# Substitutions in a minibinder against a flavin reductase family protein

The starting design is a 75-residue minibinder that lays three β-strands against a surface of helices and loops on its target, a flavin reductase family protein from Pseudomonadota.

Target sequence: MAKRSYPLAKVYGLIEPGPVVLLATAGKTRPNVMTLSWLMPVEFEPPLLACLLGAGDYSYGLLRKSRECSLNIPAVELAEQVVAVGNCSGREVDKFAAFGLATRPAACVGAPLLEACYASLECKVYDSRMANRYGLFILEVVKAWVDGAVKNPRTLHHRGMGAFMVAGETIRLKSAMK

Starting design: ESPLLKNPLNRQLVEKTFDELLAKKGFDKSEAELKQVVPKRQEYDGKTYLNVTYIFKYKGKKEFFYAEIPISKNQ

Here is the predicted structure of the unmutated complex.
């Protein structure tokens, strides 16, 4: 399914549910990808997200150096790949090749996009002042892509220790909330 | 190759577990070509494990297994 450019003003809604994402970075000789669940909205405009990476994660150093990444949002069909990516280090494994994760070039960043994820966000590091202390990166989303055929994505939500919840139905309630 | 596999006890456990997983999942060992073994030593709940990702080809298709193998603290 082809993804289309998605309005930046709506990006916060992709992250609000708290889905697991696949964070991809450029690398020294090849790109890397890691499974990430510690991610949240920070600001609507510009669209800012906070994410936390451990100092021992291979992507931590790569993100600090390149200051660019993509955030790719999988649905449940990729659950096995999500776990496989999280179970090993890209220092030792070419995870894209090993786990069959097809990529495409990004429009605005050096990190690749993952074709099998229903949404991809191209990000630049906005603020990394607390990266040394907490692994905290504030990311600005500069381009977003969503598969328009996916109306109710069945996203994965990590409950710890390899337990995941799959997103269910969306209900609509009368609200003035953004 | 991971330094964890230089320990012959670890190497034996890792190889045995791969064969057991192939059998358990109904894979014909003669059709499986192991490409990479990626172990990680992990400790939790007072116990030590080798958490192993196996990357292999089966009848030409890319496949992977994951296993958690109990080991002693000095392995």
């Amino acid at each position: 399914m082809a993804k289309r450019s998605y309005p930046l003003a709506k990006v916060y809604g992709l992250i609000e549910p708290g889905p697991v994402v696949l964070l991809a970075t450029a690398g020294k000789t090849r790109p890397n990808v890691m499974t990430l669940s510690w991610l949240m909205p920070v600001e609507f405009e510009p669209p800012l997200l906070a994410c936390l990476l451990g100092a021992g994660d291979y992507s931590y150093g790569l993100l600090r150096k390149s200051r660019e990444c993509s955030l790719n949002i999988p649905a449940v069909e990729l659950a096995e790949q999500v776990v496989a990516v999280g179970n090993c280090s890209g220092r030792e494994v070419d995870k894209f090749a090993a786990f069959g994760l097809a990529t495409r070039p990004a429009a605005c960043v050096g990190a690749p996009l993952l074709e099998a994820c229903y949404a991809s966000l191209e990000c630049k590091v906005y603020d990394s002042r607390m990266a040394n202390r907490y692994g905290l990166f504030i990311l600005e989303v500069v381009k977003a892509w969503v598969d328009g055929a996916v109306k109710n994505p069945r996203t994965l939500h990590h409950r710890g220790m390899g337990a995941f919840m799959v997103a269910g139905e969306t209900i609509r309630l009368k609200s003035a909330m953004k | 190759e991971s330094p964890l596999l230089k320990n012959p006890l670890n190497r034996q456990l890792v190889e045995k577990t791969f064969d057991e997983l192939l059998a358990k999942k109904g894979f014909d060992k003669s059709e499986a070509e192991l490409k990479q073994v990626v172990p990680k030593r992990q400790e939790y709940d007072g116990k030590t494990y080798l958490n192993v990702t196996y990357i292999f080809k089966y009848k030409g298709k890319k496949e992977f297994f994951y296993a958690e193998i109990p080991i002693s603290k000095n392995q």

On the binder's first strand, Q36 hydrogen-bonds to the backbone of target E92, and V38 rests against target E92 and V93. On the second, T53 meets target F99, while I55 lies against target V93 and A98. On the third, K62 touches target A97 and bonds to its backbone, F64 covers target E80, A84 and F99, and Y66 leans on target N87.

All structures and binding effects described here are predicted by computation, and none was measured in an experiment. Each mutant is made from the best design so far and compared with it.

## F64K

F64K is predicted to weaken binding. The original phenylalanine sits against target E80, A84 and F99, whereas the lysine mutant cannot be placed reliably on the target. A charged side chain is probably a poor partner for the nonpolar part of this patch. The binder keeps F64.

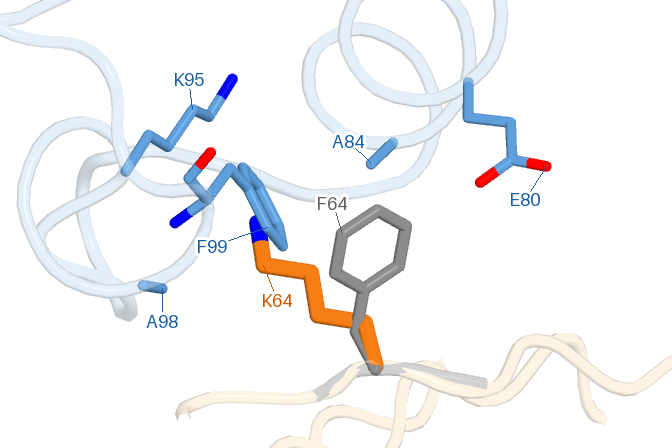
F64K is overlaid on the earlier design's pose, with the old side chain in gray, the new one in orange, and target residues including E80, A84 and F99 in blue. In every panel, a dashed line is a polar contact in that particular model; the text goes by what most predictions agree on, which may be fewer bonds.

## I55Y

With I55Y, computed binding goes down. Isoleucine on the second strand makes nonpolar contact with target V93 and A98, and tyrosine leaves the binding geometry uncertain. The larger, more polar side chain may not suit this spot, and I55 stays.

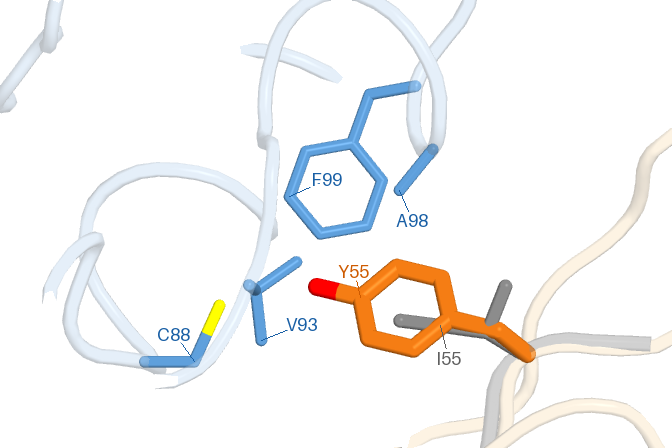
I55Y is superimposed on the earlier pose beside target C88, V93, A98 and F99.

## Y66L

Y66L is predicted to boost binding greatly. Where tyrosine leaned on target N87, leucine settles against the helical target residues E80, V83 and A84. Target N87 now forms hydrogen bonds with binder T53 and, through its backbone, with binder K40. Binder V38 trades target V93 for C88, and binder K62 loses its bond to target A97.

A plausible reading is that the smaller aliphatic side chain fits the helix and frees target N87 for polar partners. This mutant becomes the best design so far.

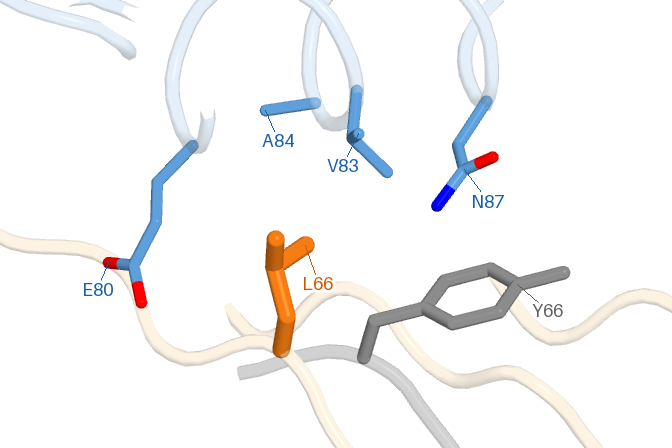
Y66L is shown with target E80, V83, A84 and N87.

## K40W

The modelled interaction gets much weaker with K40W. Tryptophan lies against target N87 but does not reproduce lysine's hydrogen bond to its backbone. Binder T53 also loses its contacts with target N87 and C88, and binder L66 loses target E80, suggesting that the bulky ring disturbs the surrounding fit. K40 is retained.

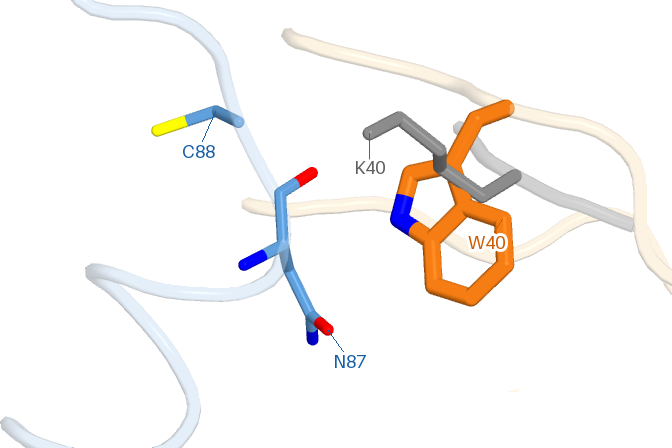
K40W appears beside target N87 and C88.

## N74G

Predicted binding is essentially unchanged by N74G. The position lies in a loop near the binder's C-terminus, where neither asparagine nor glycine keeps a lasting contact with the target. The substitution is not carried forward.

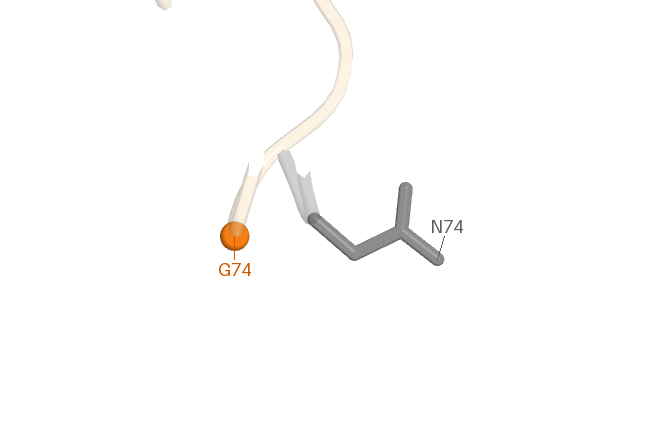
N74G is shown with no target residue near enough to draw.

## F64I

F64I is predicted to diminish binding sharply. In the best design so far, the phenylalanine spans target E80, Q81, A84 and F99; with isoleucine, no dependable bound arrangement emerges. Hydrophobicity alone seems insufficient, perhaps because a short, branched side chain cannot cover the same surface. F64 remains.

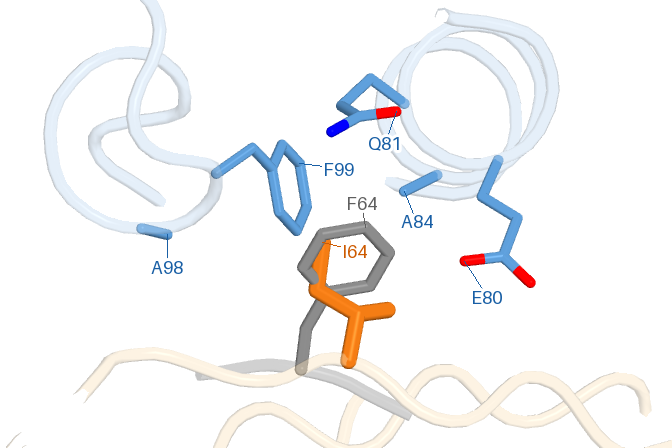
F64I is drawn among target E80, Q81, A84, A98 and F99.

## L66E

Computed binding goes down steeply with L66E. Leucine contacts target E80, V83 and A84, but the glutamate mutant has no well-defined placement. A negative charge would probably be costly to bury against valine and alanine, and target E80 may repel it. The binder keeps L66.

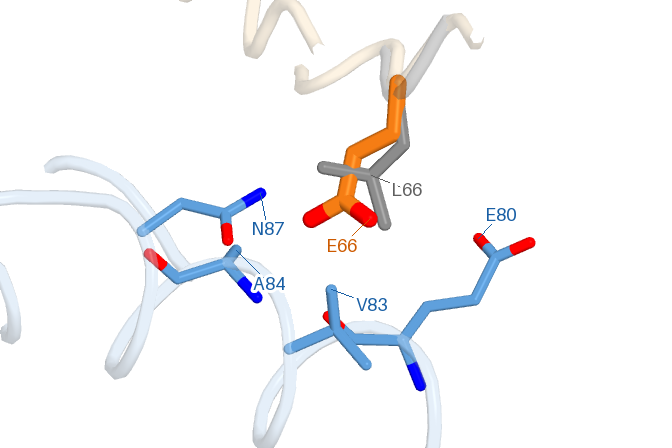
L66E is laid onto the earlier pose next to target E80, V83, A84 and N87.

## K40N

K40N leaves predicted binding about the same. Asparagine preserves the hydrogen bond to the backbone of target N87, and binder N51 gains a bond to that residue without an evident net benefit. Taken with K40W, this suggests that the backbone bond matters more than lysine's charge or length. K40 stays in place.

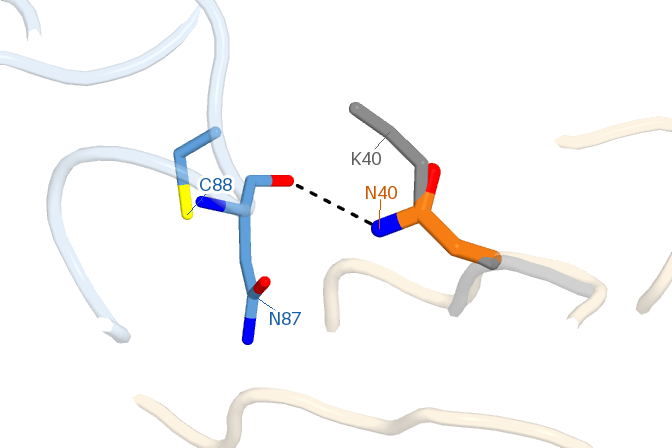
K40N is shown alongside target N87 and C88.

## Q42M

With Q42M, the modelled interaction is about as strong as before. Glutamine on the first strand only grazes M161 in a target loop, while methionine makes fuller contact with it. The added packing brings no clear advantage, and the substitution is not adopted.

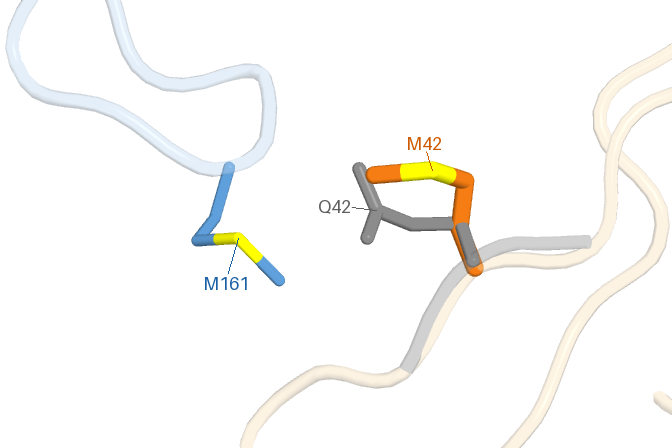
Q42M is pictured with target M161.

## L66F

L66F is predicted to weaken binding substantially. Phenylalanine gives up leucine's contacts with target E80, V83 and A84 and rests on target N87, as the starting tyrosine did. Binder K40 and T53 lose their hydrogen bonds to that residue, and T53 also parts from target C88, although binder K62 regains its bond to target A97. The resemblance to tyrosine points to the aromatic ring, more than the hydroxyl, as the likely obstacle. L66 is kept.

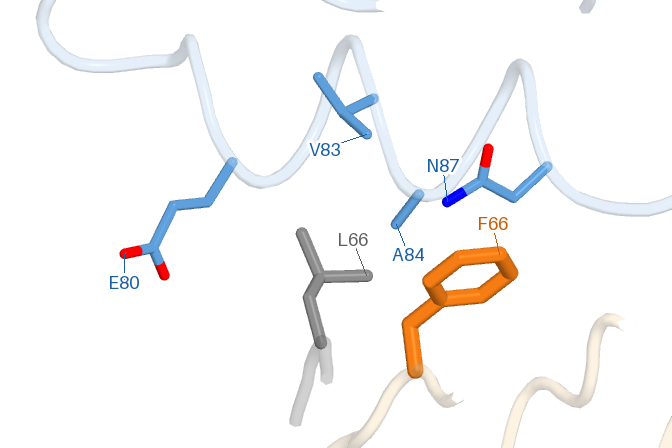
L66F appears with target E80, V83, A84 and N87.

## K62N

Predicted binding is improved by K62N. In the best design so far, this third-strand lysine only brushes target A97 and A98. Asparagine sits against target A97 and hydrogen-bonds to its backbone, possibly because a short amide is easier to hold in position than a long, flexible lysine. The mutant, which also carries Y66L, becomes the best design so far.

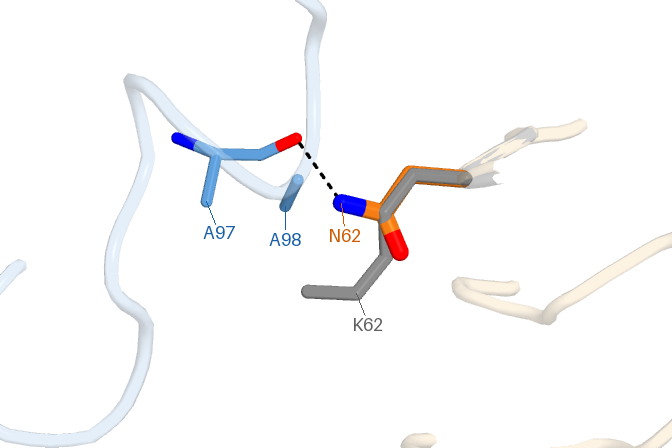
K62N is drawn next to target A97 and A98.

## L66F in the presence of N62

When L66F is made in the design carrying N62, predicted binding is again greatly reduced. The ring once more exchanges target E80, V83 and A84 for N87. Binder K40 loses its bond to the backbone of target N87, while binder V38 and Y44 lose contact with target C88 and M161, respectively. The preference for leucine holds with either residue at binder position 62, and L66 stays.

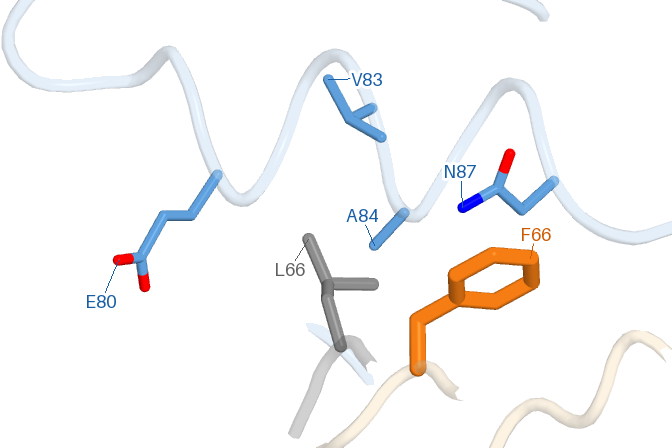
L66F is shown against target E80, V83, A84 and N87.

## E63K

E63K makes little difference to computed binding. Although the position lies between two contact residues on the third strand, both glutamate and lysine merely skim target A98, which probably explains why reversing the charge is tolerated. E63 is retained.

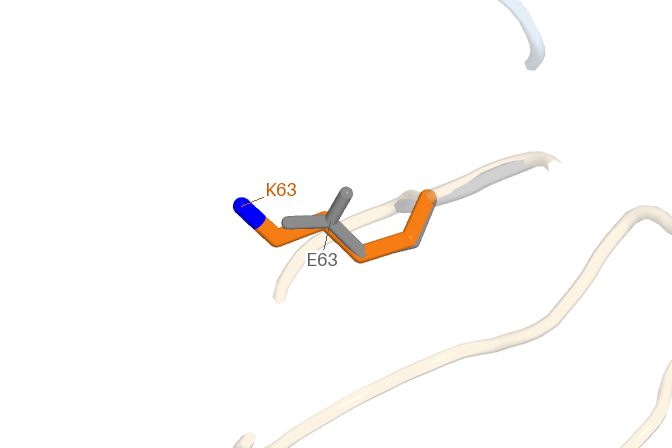
E63K is pictured without target residues, as none lies close enough.

## F64W

The modelled interaction gets weaker with F64W. Tryptophan keeps the contacts with target Q81, A84 and F99 but misses target E80, as does binder L66 in this mutant. Binder T53 also loses its hydrogen bond to target N87 and its packing against target C88. The larger ring seems to fit only at its neighbours' expense, and F64 is kept.

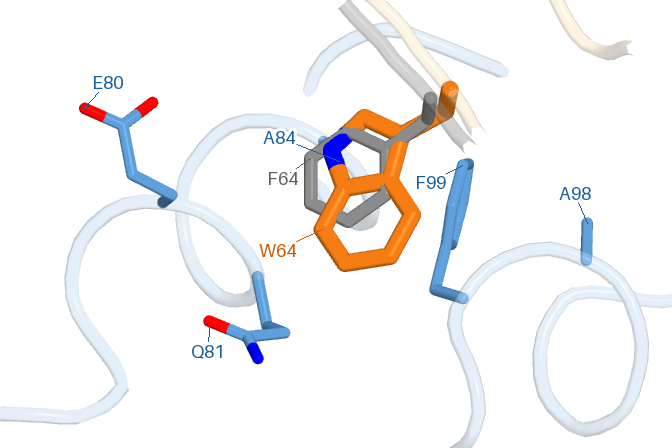
F64W appears among target E80, Q81, A84, A98 and F99.

## E63D

Computed binding holds roughly steady with E63D. Aspartate, like glutamate, has only marginal contact with target A98. Binder Y44 loses its contact with target M161 at no apparent cost. The substitution is not carried forward.

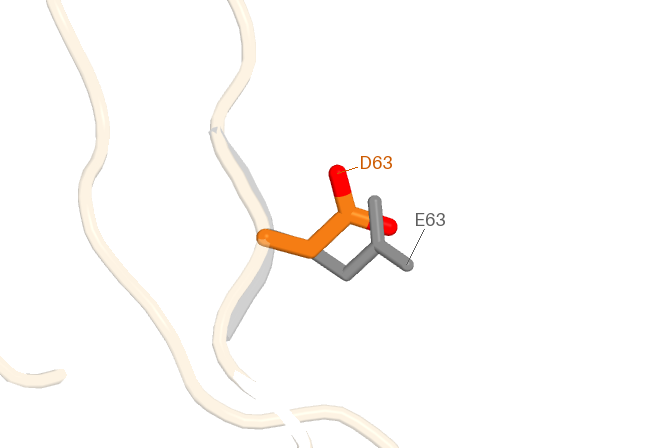
E63D is shown with no target residue in drawing range.

## I55R

I55R is predicted to diminish binding. Arginine reaches the same target residues as isoleucine, V93, A98 and F99, but brings a charge to this nonpolar patch. Binder Q36 loses its bond to the backbone of target E92, and binder Q42 replaces Y44 against target M161. As with tyrosine, extra size and polarity are the likely drawbacks. I55 remains.

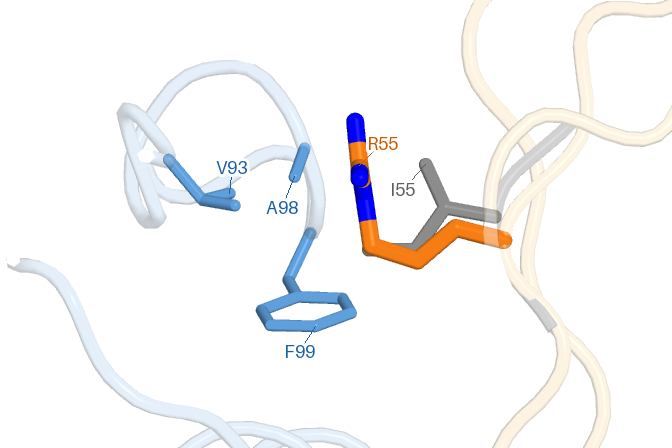
I55R is drawn with target V93, A98 and F99.

## T53A

With T53A, predicted binding is reduced. Threonine on the second strand hydrogen-bonds to target N87 and nestles against target C88 and F99. Alanine has no hydroxyl and scarcely reaches target C88, so the decline could reflect the missing bond, the lost packing or both. The binder keeps T53.

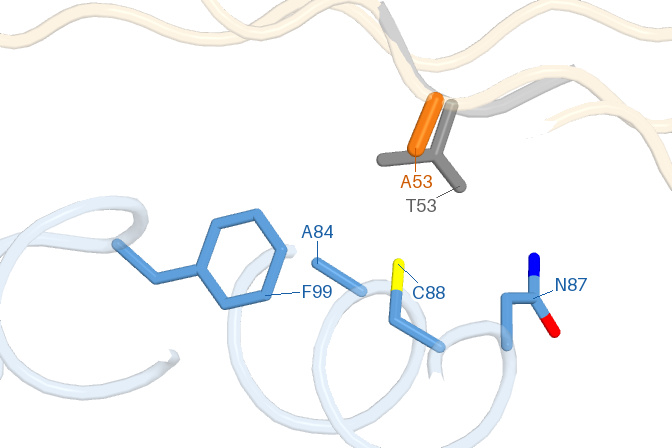
T53A is shown near target A84, N87, C88 and F99.

## The design carrying Y66L and K62N

The best design overall combines Y66L and K62N, and its predicted binding is far stronger than that of the starting design. Its interface is modelled with confidence.

Final design: ESPLLKNPLNRQLVEKTFDELLAKKGFDKSEAELKQVVPKRQEYDGKTYLNVTYIFKYKGKNEFFLAEIPISKNQ

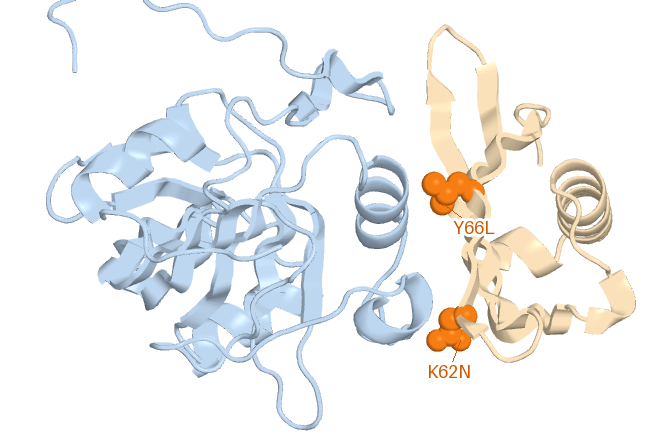
The whole complex is shown with the target in pale blue, the binder in pale orange, and the side chains introduced by K62N and Y66L as orange spheres.

## What this target wants from a binder

The predictions favor a closely fitted nonpolar centre. Binder L66 lies on target E80, V83 and A84, binder F64 reaches from that helix to target F99, and binder I55 covers target V93, A98 and F99. Shape appears to count as much as hydrophobicity: the preferred side chains are medium-sized aliphatic ones at positions 55 and 66 and a single aromatic ring at 64.

Around this centre, the predictions favor polar side chains that can form hydrogen bonds. Binder T53 engages target N87 while packing against target C88 and F99. Lysine or asparagine at binder position 40 reaches the backbone of target N87, and binder N62 reaches that of target A97. Binder Q36 and V38 contact target E92 and C88, but their contributions are not tested separately.

In the modelled binder, the choices to avoid are aromatic rings or glutamate at 66; lysine, isoleucine or tryptophan at 64; tyrosine or arginine at 55; tryptophan at 40; and alanine at 53. The substitutions tried at binder positions 42, 63 and 74 leave predicted binding about the same.